# Mutating a nanobody against a DUF4325 protein

The target is a DUF4325 domain-containing protein from Bacteroidota.

Target sequence: MAILKISTDFSPFPGARYLSDGEESGQKFYEERLKQAFQDAIANGEKLTVDLDDTAGYASSFLDESFGRLAEDFTVATVLKNIEIISNDEPDWKEKILTDYIPNAPKRKKRVAA

Starting nanobody, numbered sequentially along the chain: DVQLVESGGGLVQAGGSLRVSCAASGRTLSDYIVGWFRQAPGKEREFVAAIWWETGITYYADSVKGRFTISRDSAKNTVYLQMNSLKPEDTAVYYCAALDTLGPPGLIDPRAYSYWGQGTQVTVSS

Backbone model:
Amino acid sequence: MAILKISTDFSPFPGARYLSDGEESGQKFYEERLKQAFQDAIANGEKLTVDLDDTAGYASSFLDESFGRLAEDFTVATVLKNIEIISNDEPDWKEKILTDYIPNAPKRKKRVAA
Amino acid sequence: DVQLVESGGGLVQAGGSLRVSCAASGRTLSDYIVGWFRQAPGKEREFVAAIWWETGITYYADSVKGRFTISRDSAKNTVYLQMNSLKPEDTAVYYCAALDTLGPPGLIDPRAYSYWGQGTQVTVSS
Repeated sequence: MAILKISTDFSPFPGARYLSDGEESGQKFYEERLKQAFQDAIANGEKLTVDLDDTAGYASSFLDESFGRLAEDFTVATVLKNIEIISNDEPDWKEKILTDYIPNAPKRKKRVAA
Repeated sequence: DVQLVESGGGLVQAGGSLRVSCAASGRTLSDYIVGWFRQAPGKEREFVAAIWWETGITYYADSVKGRFTISRDSAKNTVYLQMNSLKPEDTAVYYCAALDTLGPPGLIDPRAYSYWGQGTQVTVSS
């Protein structure tokens, strides 16, 4: 069983989108935790369950940078087929991840020059 | 539907390098993950590496991380496996295979892959 609980495996205080915006960013979460956990789960024929409960909450930019990048790297179809979200604290985060951040990330992909 | 042909196998000394290729024809690979497996005599096929064709993202078995690199060339519709620092235990027939991203999950399970090449022999001498 493949579970990634953000509050314990990354931070109970998730931050903004990029490392340059502060610690515990969506970028850091993706690069250090989410990408590898997802790859390992699907390598073993399992879905990855990401548990969002027990944090101080999530910025939209955190969720977009992490789950959106997952869809950019592995395709929307692969991600939606192989991910499950637990978000009892706020069901709306789960809904937005599954219906907006993941499906729309490739369409909204825009890299701003530094 | 998808036809896969491996090439580039051969005999190489331990510590050496070799690149094997997997040429694909039939359909585009855009909805596929292409994997390399290997099989030594008397053993089961073992996962080596995989690449998501559309995005270029890769995944490696622990036994080959840092030594092997999987890549693709979209213009040639070909996947490569660059094998460096070869060891005698890398001796095997190397197979490429294609997994539909909408099909059963399981990168490391050969049964998840729908299309297979015929294999190319790699022999690493001590």

All structures and binding changes described here are computed predictions, not experimental observations.

## Design 1: I57V + T101I

Does I57V + T101I leave the target bound more firmly than the starting nanobody does?

Prediction: Yes, more firmly. The starting nanobody has no reliable modelled position on the target. Now V57 in CDR2, one carbon smaller than isoleucine, rests against target D73 and F74, while I101 in CDR3 only grazes target T75, A77, T78 and K81. Valine may fit well beside the aromatic ring, but neither mutation can be credited alone. This becomes the working design.

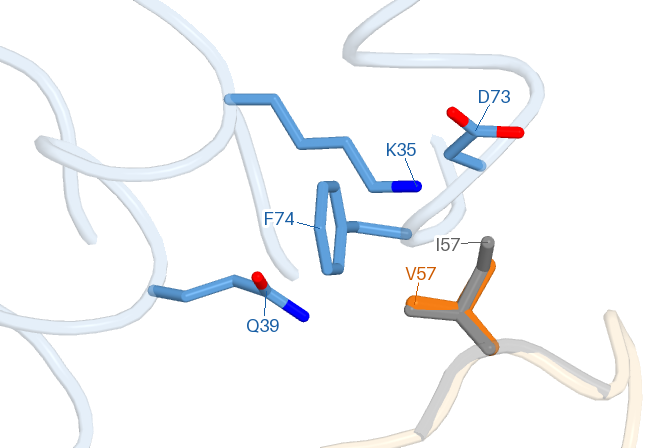
I57V near target Q39, D73 and F74, with the old side chain gray, the new one orange and target residues blue. Dashes in these pictures mark polar contacts in a single prediction; the discussion ignores those that don't recur across predictions.

## Design 2: W52F

Could W52F weaken the interaction with the target?

Prediction: Unlikely; it should strengthen it. Both aromatic side chains at this CDR2 position lie against the hydrophobic target residues I42 and F74. With phenylalanine, binder L107 also reaches target I42, suggesting that the smaller ring lets CDR3 settle closer. W52F joins the working design.

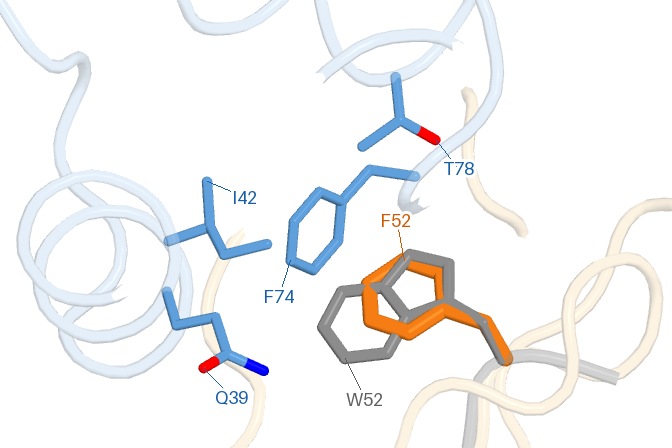
W52F with target Q39, I42, F74 and T78.

## Design 3: G103L + L107D

Would the G103L + L107D variant bind the target less well than the working design?

Prediction: Yes, much less well. In the working design's CDR3, the G103 backbone hydrogen-bonds to target K81, and L107 meets target I42 and A43 through both packing and backbone hydrogen bonds. The variant cannot be placed reliably. A charged aspartate probably suits that nonpolar patch poorly, though losing glycine's flexibility may also matter. Neither mutation is kept.

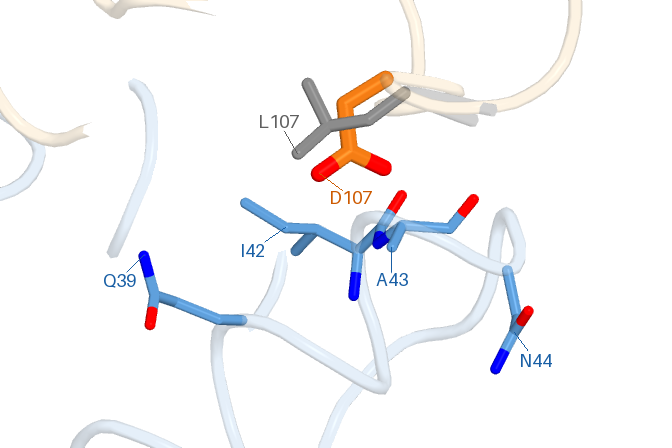
L107D, overlaid on the earlier design's pose, with target I42, A43 and N44.

## Design 4: Y59L

Is a colleague right to think that Y59L binds the target more poorly than the working design?

Prediction: Yes, far more poorly. Y59 in CDR2 lies along a target helix, touching its Q39 and A43 and hydrogen-bonding to its D40. With leucine, no dependable binding arrangement emerges. Leucine lacks both the flat ring and the hydroxyl, and either loss could be responsible. Y59 stays.

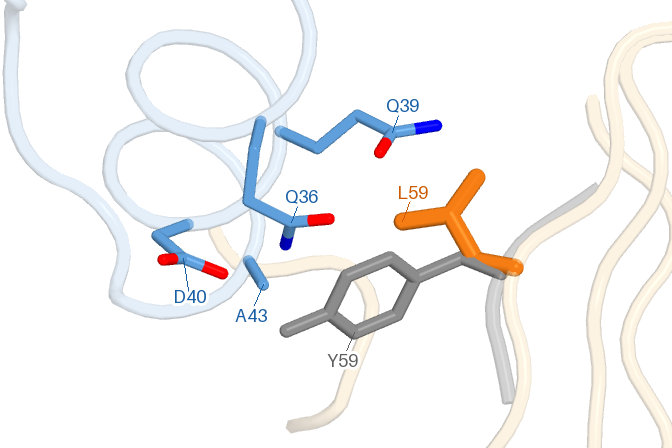
Y59L beside target Q36, Q39, D40 and A43.

## Design 5: E54H + G106R

What is the expected affinity change for E54H + G106R?

Prediction: A large decrease. E54 in CDR2 normally touches target T75, and G106 in CDR3 shares a backbone hydrogen bond with target I42. The variant's position is uncertain. Arginine may crowd a close approach between backbones, but its effect cannot be separated from histidine's. Both are dropped.

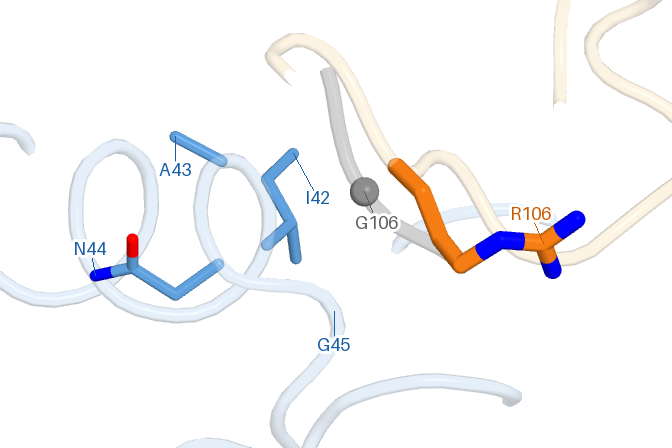
G106R with target I42, A43, N44 and G45.

## Design 6: E54R + Y59S

Is the target held more firmly with E54R + Y59S than with the working design?

Prediction: No, far less firmly. These mutations replace the CDR2 side chains that meet target T75 and target Q39, D40 and A43, and no convincing complex results. Serine has a hydroxyl but probably cannot match tyrosine's reach or surface. The charge reversal at binder position 54 may contribute too. The working design is unchanged.

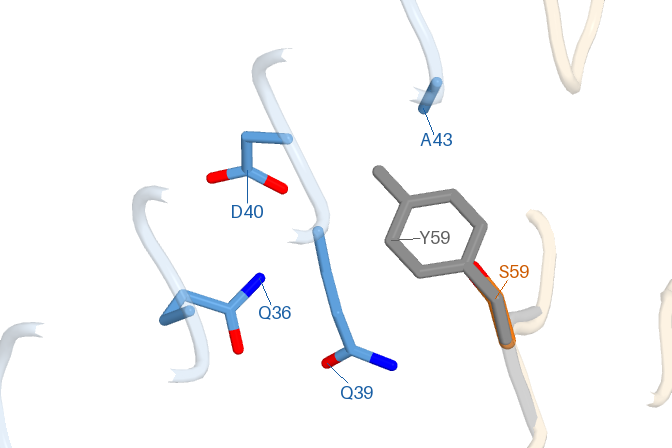
Y59S, overlaid on the earlier design's pose, with target Q39, D40 and A43.

## Design 7: F52I + T55I

Could F52I + T55I weaken the interaction with the target?

Prediction: Yes, it likely weakens it greatly. In CDR2, F52 covers target I42 and F74, while T55 sits against target D73 and hydrogen-bonds to its backbone. The variant finds no reliable placement. Isoleucine supplies neither the aromatic ring nor the hydroxyl, so either replacement could be costly. Neither is carried forward.

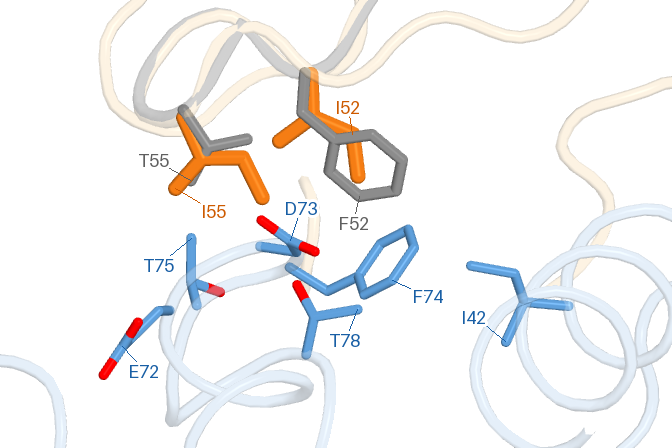
F52I + T55I, overlaid on the earlier design's pose, with target I42, D73, F74 and T75.

## Design 8: Y59R + L107M

Would Y59R + L107M bind the target less well than the working design?

Prediction: Yes, much less well. Binder Y59 and L107 grip the same target helix, and both touch its A43. Their replacements are more flexible, and arginine adds a charge, so they may cover this surface less snugly. The modelled complex is too uncertain to show new contacts. Both mutations are set aside.

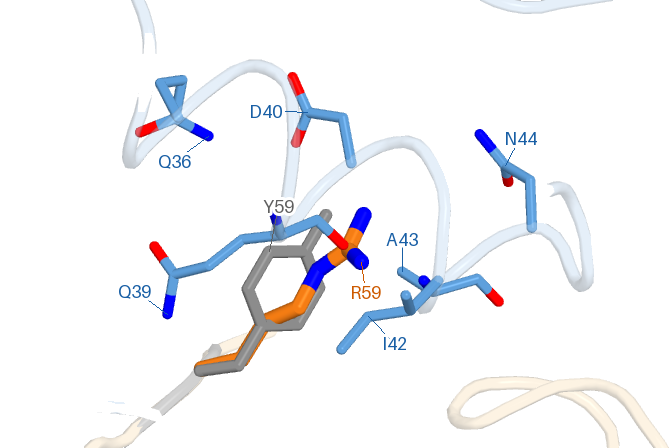
Y59R, overlaid on the earlier design's pose, with target Q39, D40, I42 and A43.

## Design 9: G106V

A colleague expects G106V to bind more poorly than the working design. Is that so?

Prediction: Yes, by a wide margin. Binder G106 makes a backbone hydrogen bond with target I42, whereas the valine variant has no trustworthy placement. Glycine allows close approaches and backbone angles that a branched residue resists, and this stretch of CDR3 plausibly needs that freedom. G106 is retained.

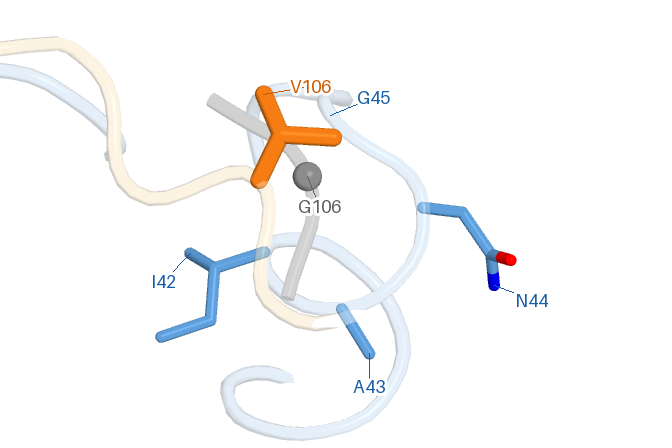
G106V beside target I42, A43, N44 and G45.

## Design 10: T58P + P105M

What affinity change is expected for T58P + P105M?

Prediction: A large increase. In CDR3, P105 touches the target loop residue G45, whereas M105 reaches target I42 and N82, bridging two helices. In CDR2, P58 preserves the backbone hydrogen bond to target Q39, and F52 gains contact with target T78.

Methionine's long, pliable side chain may fill space between the helices, while proline may stiffen CDR2. Their separate contributions are unknown, and both enter the working design.

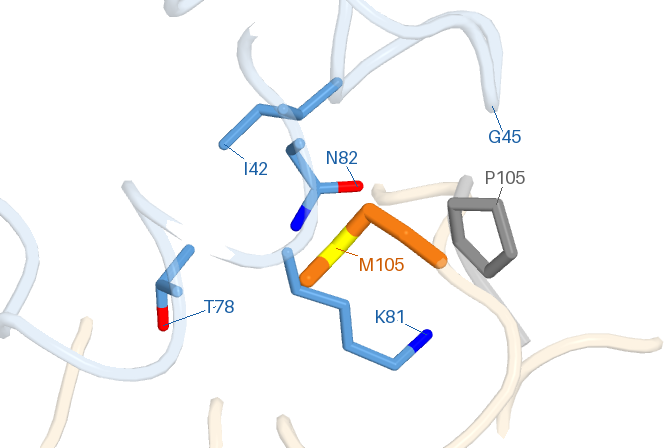
P105M with target I42, G45, T78, K81 and N82.

## Design 11: P58H + I108Y

Does P58H + I108Y hold the target more firmly than the working design does?

Prediction: No, far less firmly. Binder H58 only brushes target Q39, without the backbone hydrogen bond that P58 makes. In CDR3, Y108 keeps isoleucine's backbone bond and packing with target A43, but neighbouring L107 loses its packing against target I42. The bulkier residues may nudge the nanobody off this helix. Neither is kept.

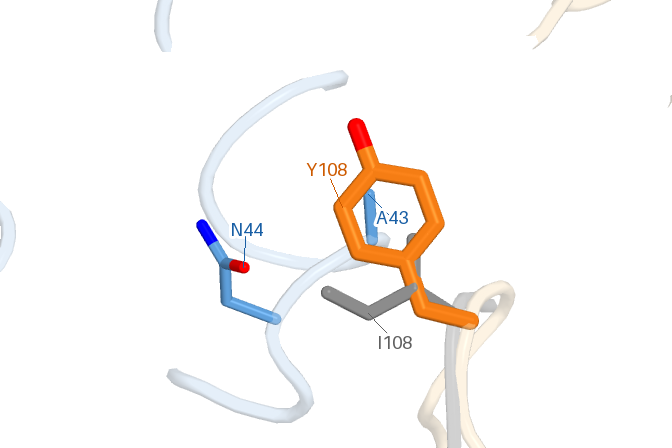
I108Y beside target A43 and N44.

## Design 12: F52W + T55I

Could F52W + T55I loosen the interaction with the target?

Prediction: Yes, probably a great deal. Binder F52 contacts target I42, F74 and T78, and binder T55 bonds to the backbone of target D73. With both replaced, the nanobody has no well-defined position. A larger ring, a missing hydroxyl or both could disturb CDR2. The working design stands.

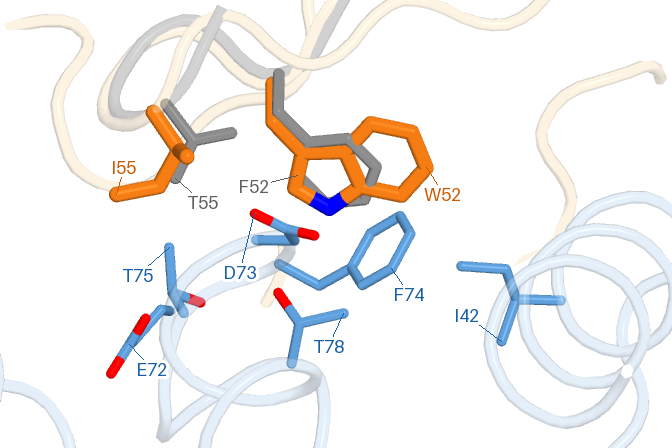
F52W + T55I with target I42, D73, F74 and T78.

## Design 13: T55I

Would T55I alone bind the target less well than the working design?

Prediction: Yes, much less well. Binder I55 still rests on target D73 and also touches target T75, but the hydrogen bond to the target backbone disappears, as does binder E54's contact with target T75. Nonpolar bulk apparently cannot replace threonine's hydroxyl. This mutation could by itself account for a large loss in design 12, and perhaps design 7. T55 stays.

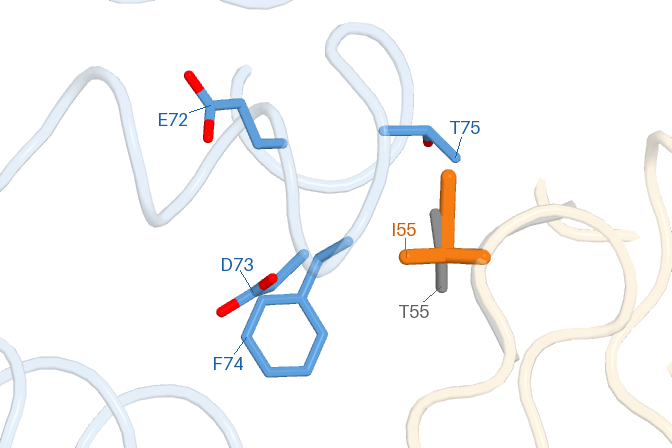
T55I with target E72, D73, F74 and T75.

## Design 14: T55I + M105P

Is it true, as a colleague suggests, that T55I + M105P binds more poorly than the working design?

Prediction: Yes, far more poorly. The pair removes the hydroxyl that bonds to target D73 and the methionine that spans target I42 and N82, leaving no credible binding arrangement. Because T55I is already costly alone, proline's share is unclear. Both are discarded.

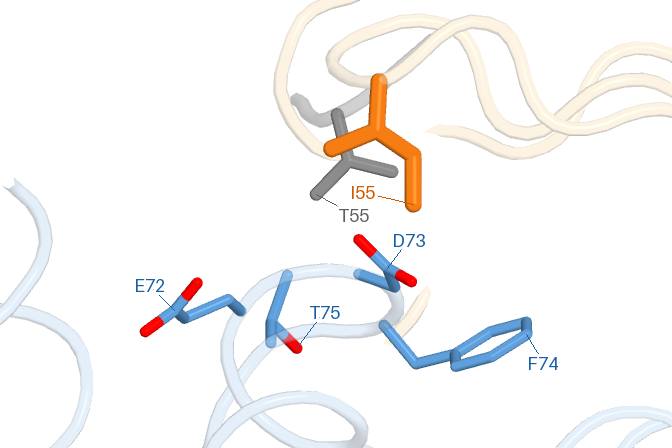
T55I beside target E72, D73, F74 and T75.

## Design 15: G103A + M105F

How is affinity expected to change with G103A + M105F?

Prediction: It falls sharply. Binder A103 keeps the backbone hydrogen bond to target K81, and binder I101 gains one to the same residue. However, binder F105 touches only target I42, losing methionine's contact with target N82. A rigid ring may fit poorly between the helices, or alanine may strain CDR3; the contacts alone do not explain so large a drop. Neither mutation is adopted.

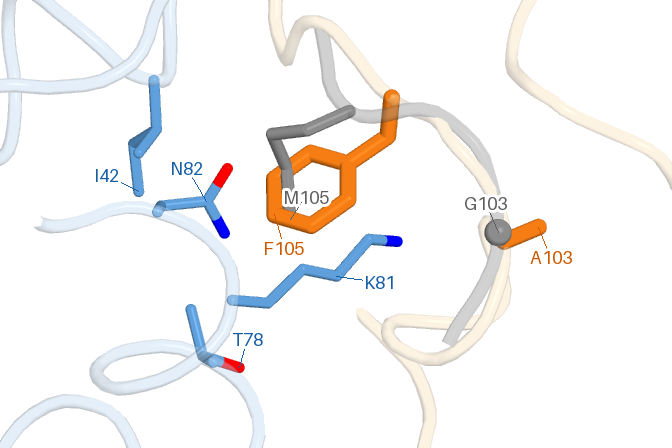
G103A + M105F with target I42, T78, K81 and N82.

## Design 16: T55N + G103D

Does T55N + G103D leave the target more firmly bound than the working design does?

Prediction: No, much less firmly. Binder T55 and G103 hydrogen-bond to target D73 and K81, respectively, and the variant cannot be positioned with confidence. Asparagine is polar but may have an unsuitable reach, and any attraction between aspartate and the target lysine is evidently insufficient to rescue the pair. Both are left out.

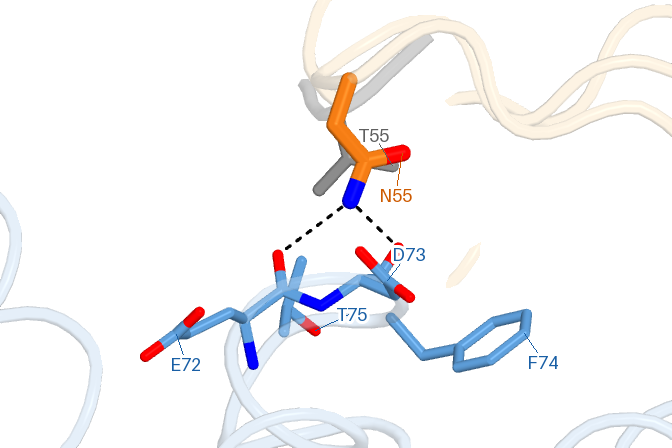
T55N with target E72, D73, F74 and T75.

## Design 17: F52W

Could F52W on its own weaken the interaction?

Prediction: Yes, it likely weakens it greatly. Binder W52 still meets target I42 and F74 but no longer target T78. Elsewhere, binder E54, G103 and M105 lose their contacts with target T75, K81 and I42, respectively. In agreement with design 2, the larger ring seems to hold other parts of the interface apart. F52 remains.

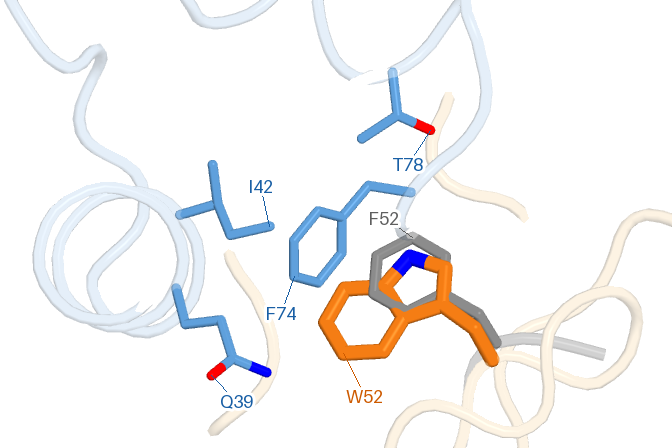
F52W with target Q39, I42, F74 and T78.

## Design 18: F52W + M105P

Would F52W + M105P bind the target less well than the working design?

Prediction: Yes, far less well. Binder W52 again touches target I42 and F74 without target T78, and binder P105 returns to target G45 in place of methionine's bridge between target I42 and N82. Binder G106 regains a backbone hydrogen bond with target I42, which apparently cannot make up for the lost packing. Neither reversion is kept.

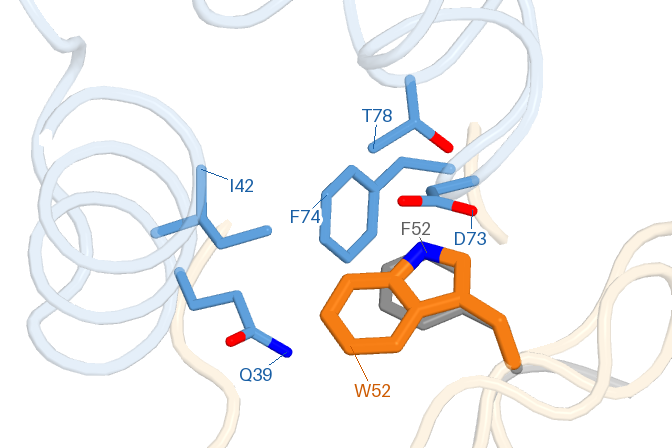
F52W beside target Q39, I42, D73, F74 and T78.

## The resulting nanobody

The best overall is design 10, which carries W52F + I57V + T58P + T101I + P105M. It is predicted to bind far better than the starting nanobody, with a confidently modelled interface.

Final sequence: DVQLVESGGGLVQAGGSLRVSCAASGRTLSDYIVGWFRQAPGKEREFVAAIFWETGVPYYADSVKGRFTISRDSAKNTVYLQMNSLKPEDTAVYYCAALDILGPMGLIDPRAYSYWGQGTQVTVSS

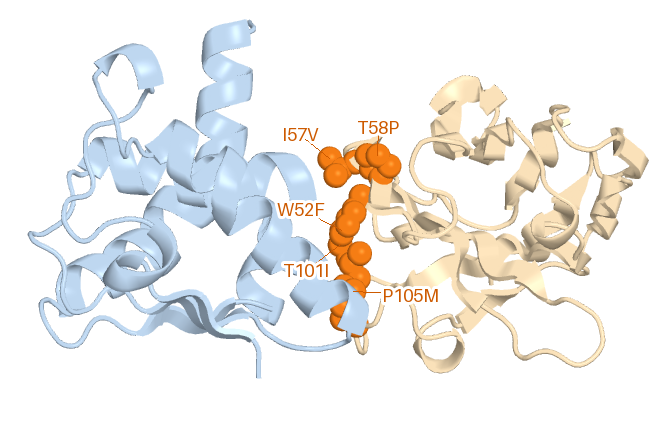
The whole final complex, with the target pale blue, the binder pale orange and side chains that differ from the start as orange spheres.

## What this target wants from a binder

The predictions favor close packing by CDR2 and CDR3 around target I42, A43 and F74, bordered by hydrogen bonds.

In CDR2, they favor phenylalanine over the larger tryptophan at position 52, threonine at 55 to bond to the backbone of target D73, and tyrosine at 59 to lie along the helix and reach target D40. Binder E54, V57 and P58 also make contact, although none is tested alone.

In CDR3, the favored combination has a flexible methionine at 105 spanning target I42 and N82, with aliphatic L107 and I108 packing against the helix end and bonding to its backbone. It keeps glycine at 103 and 106. Of these positions, only 106 is tested alone, so the other preferences are less certain.

The predictions argue most directly against enlarging the ring at binder position 52, trading the hydroxyl at 55 for nonpolar bulk, putting leucine at 59 or adding a branched side chain at 106. A new hydrogen bond is no guarantee of better predicted binding when packing is lost elsewhere.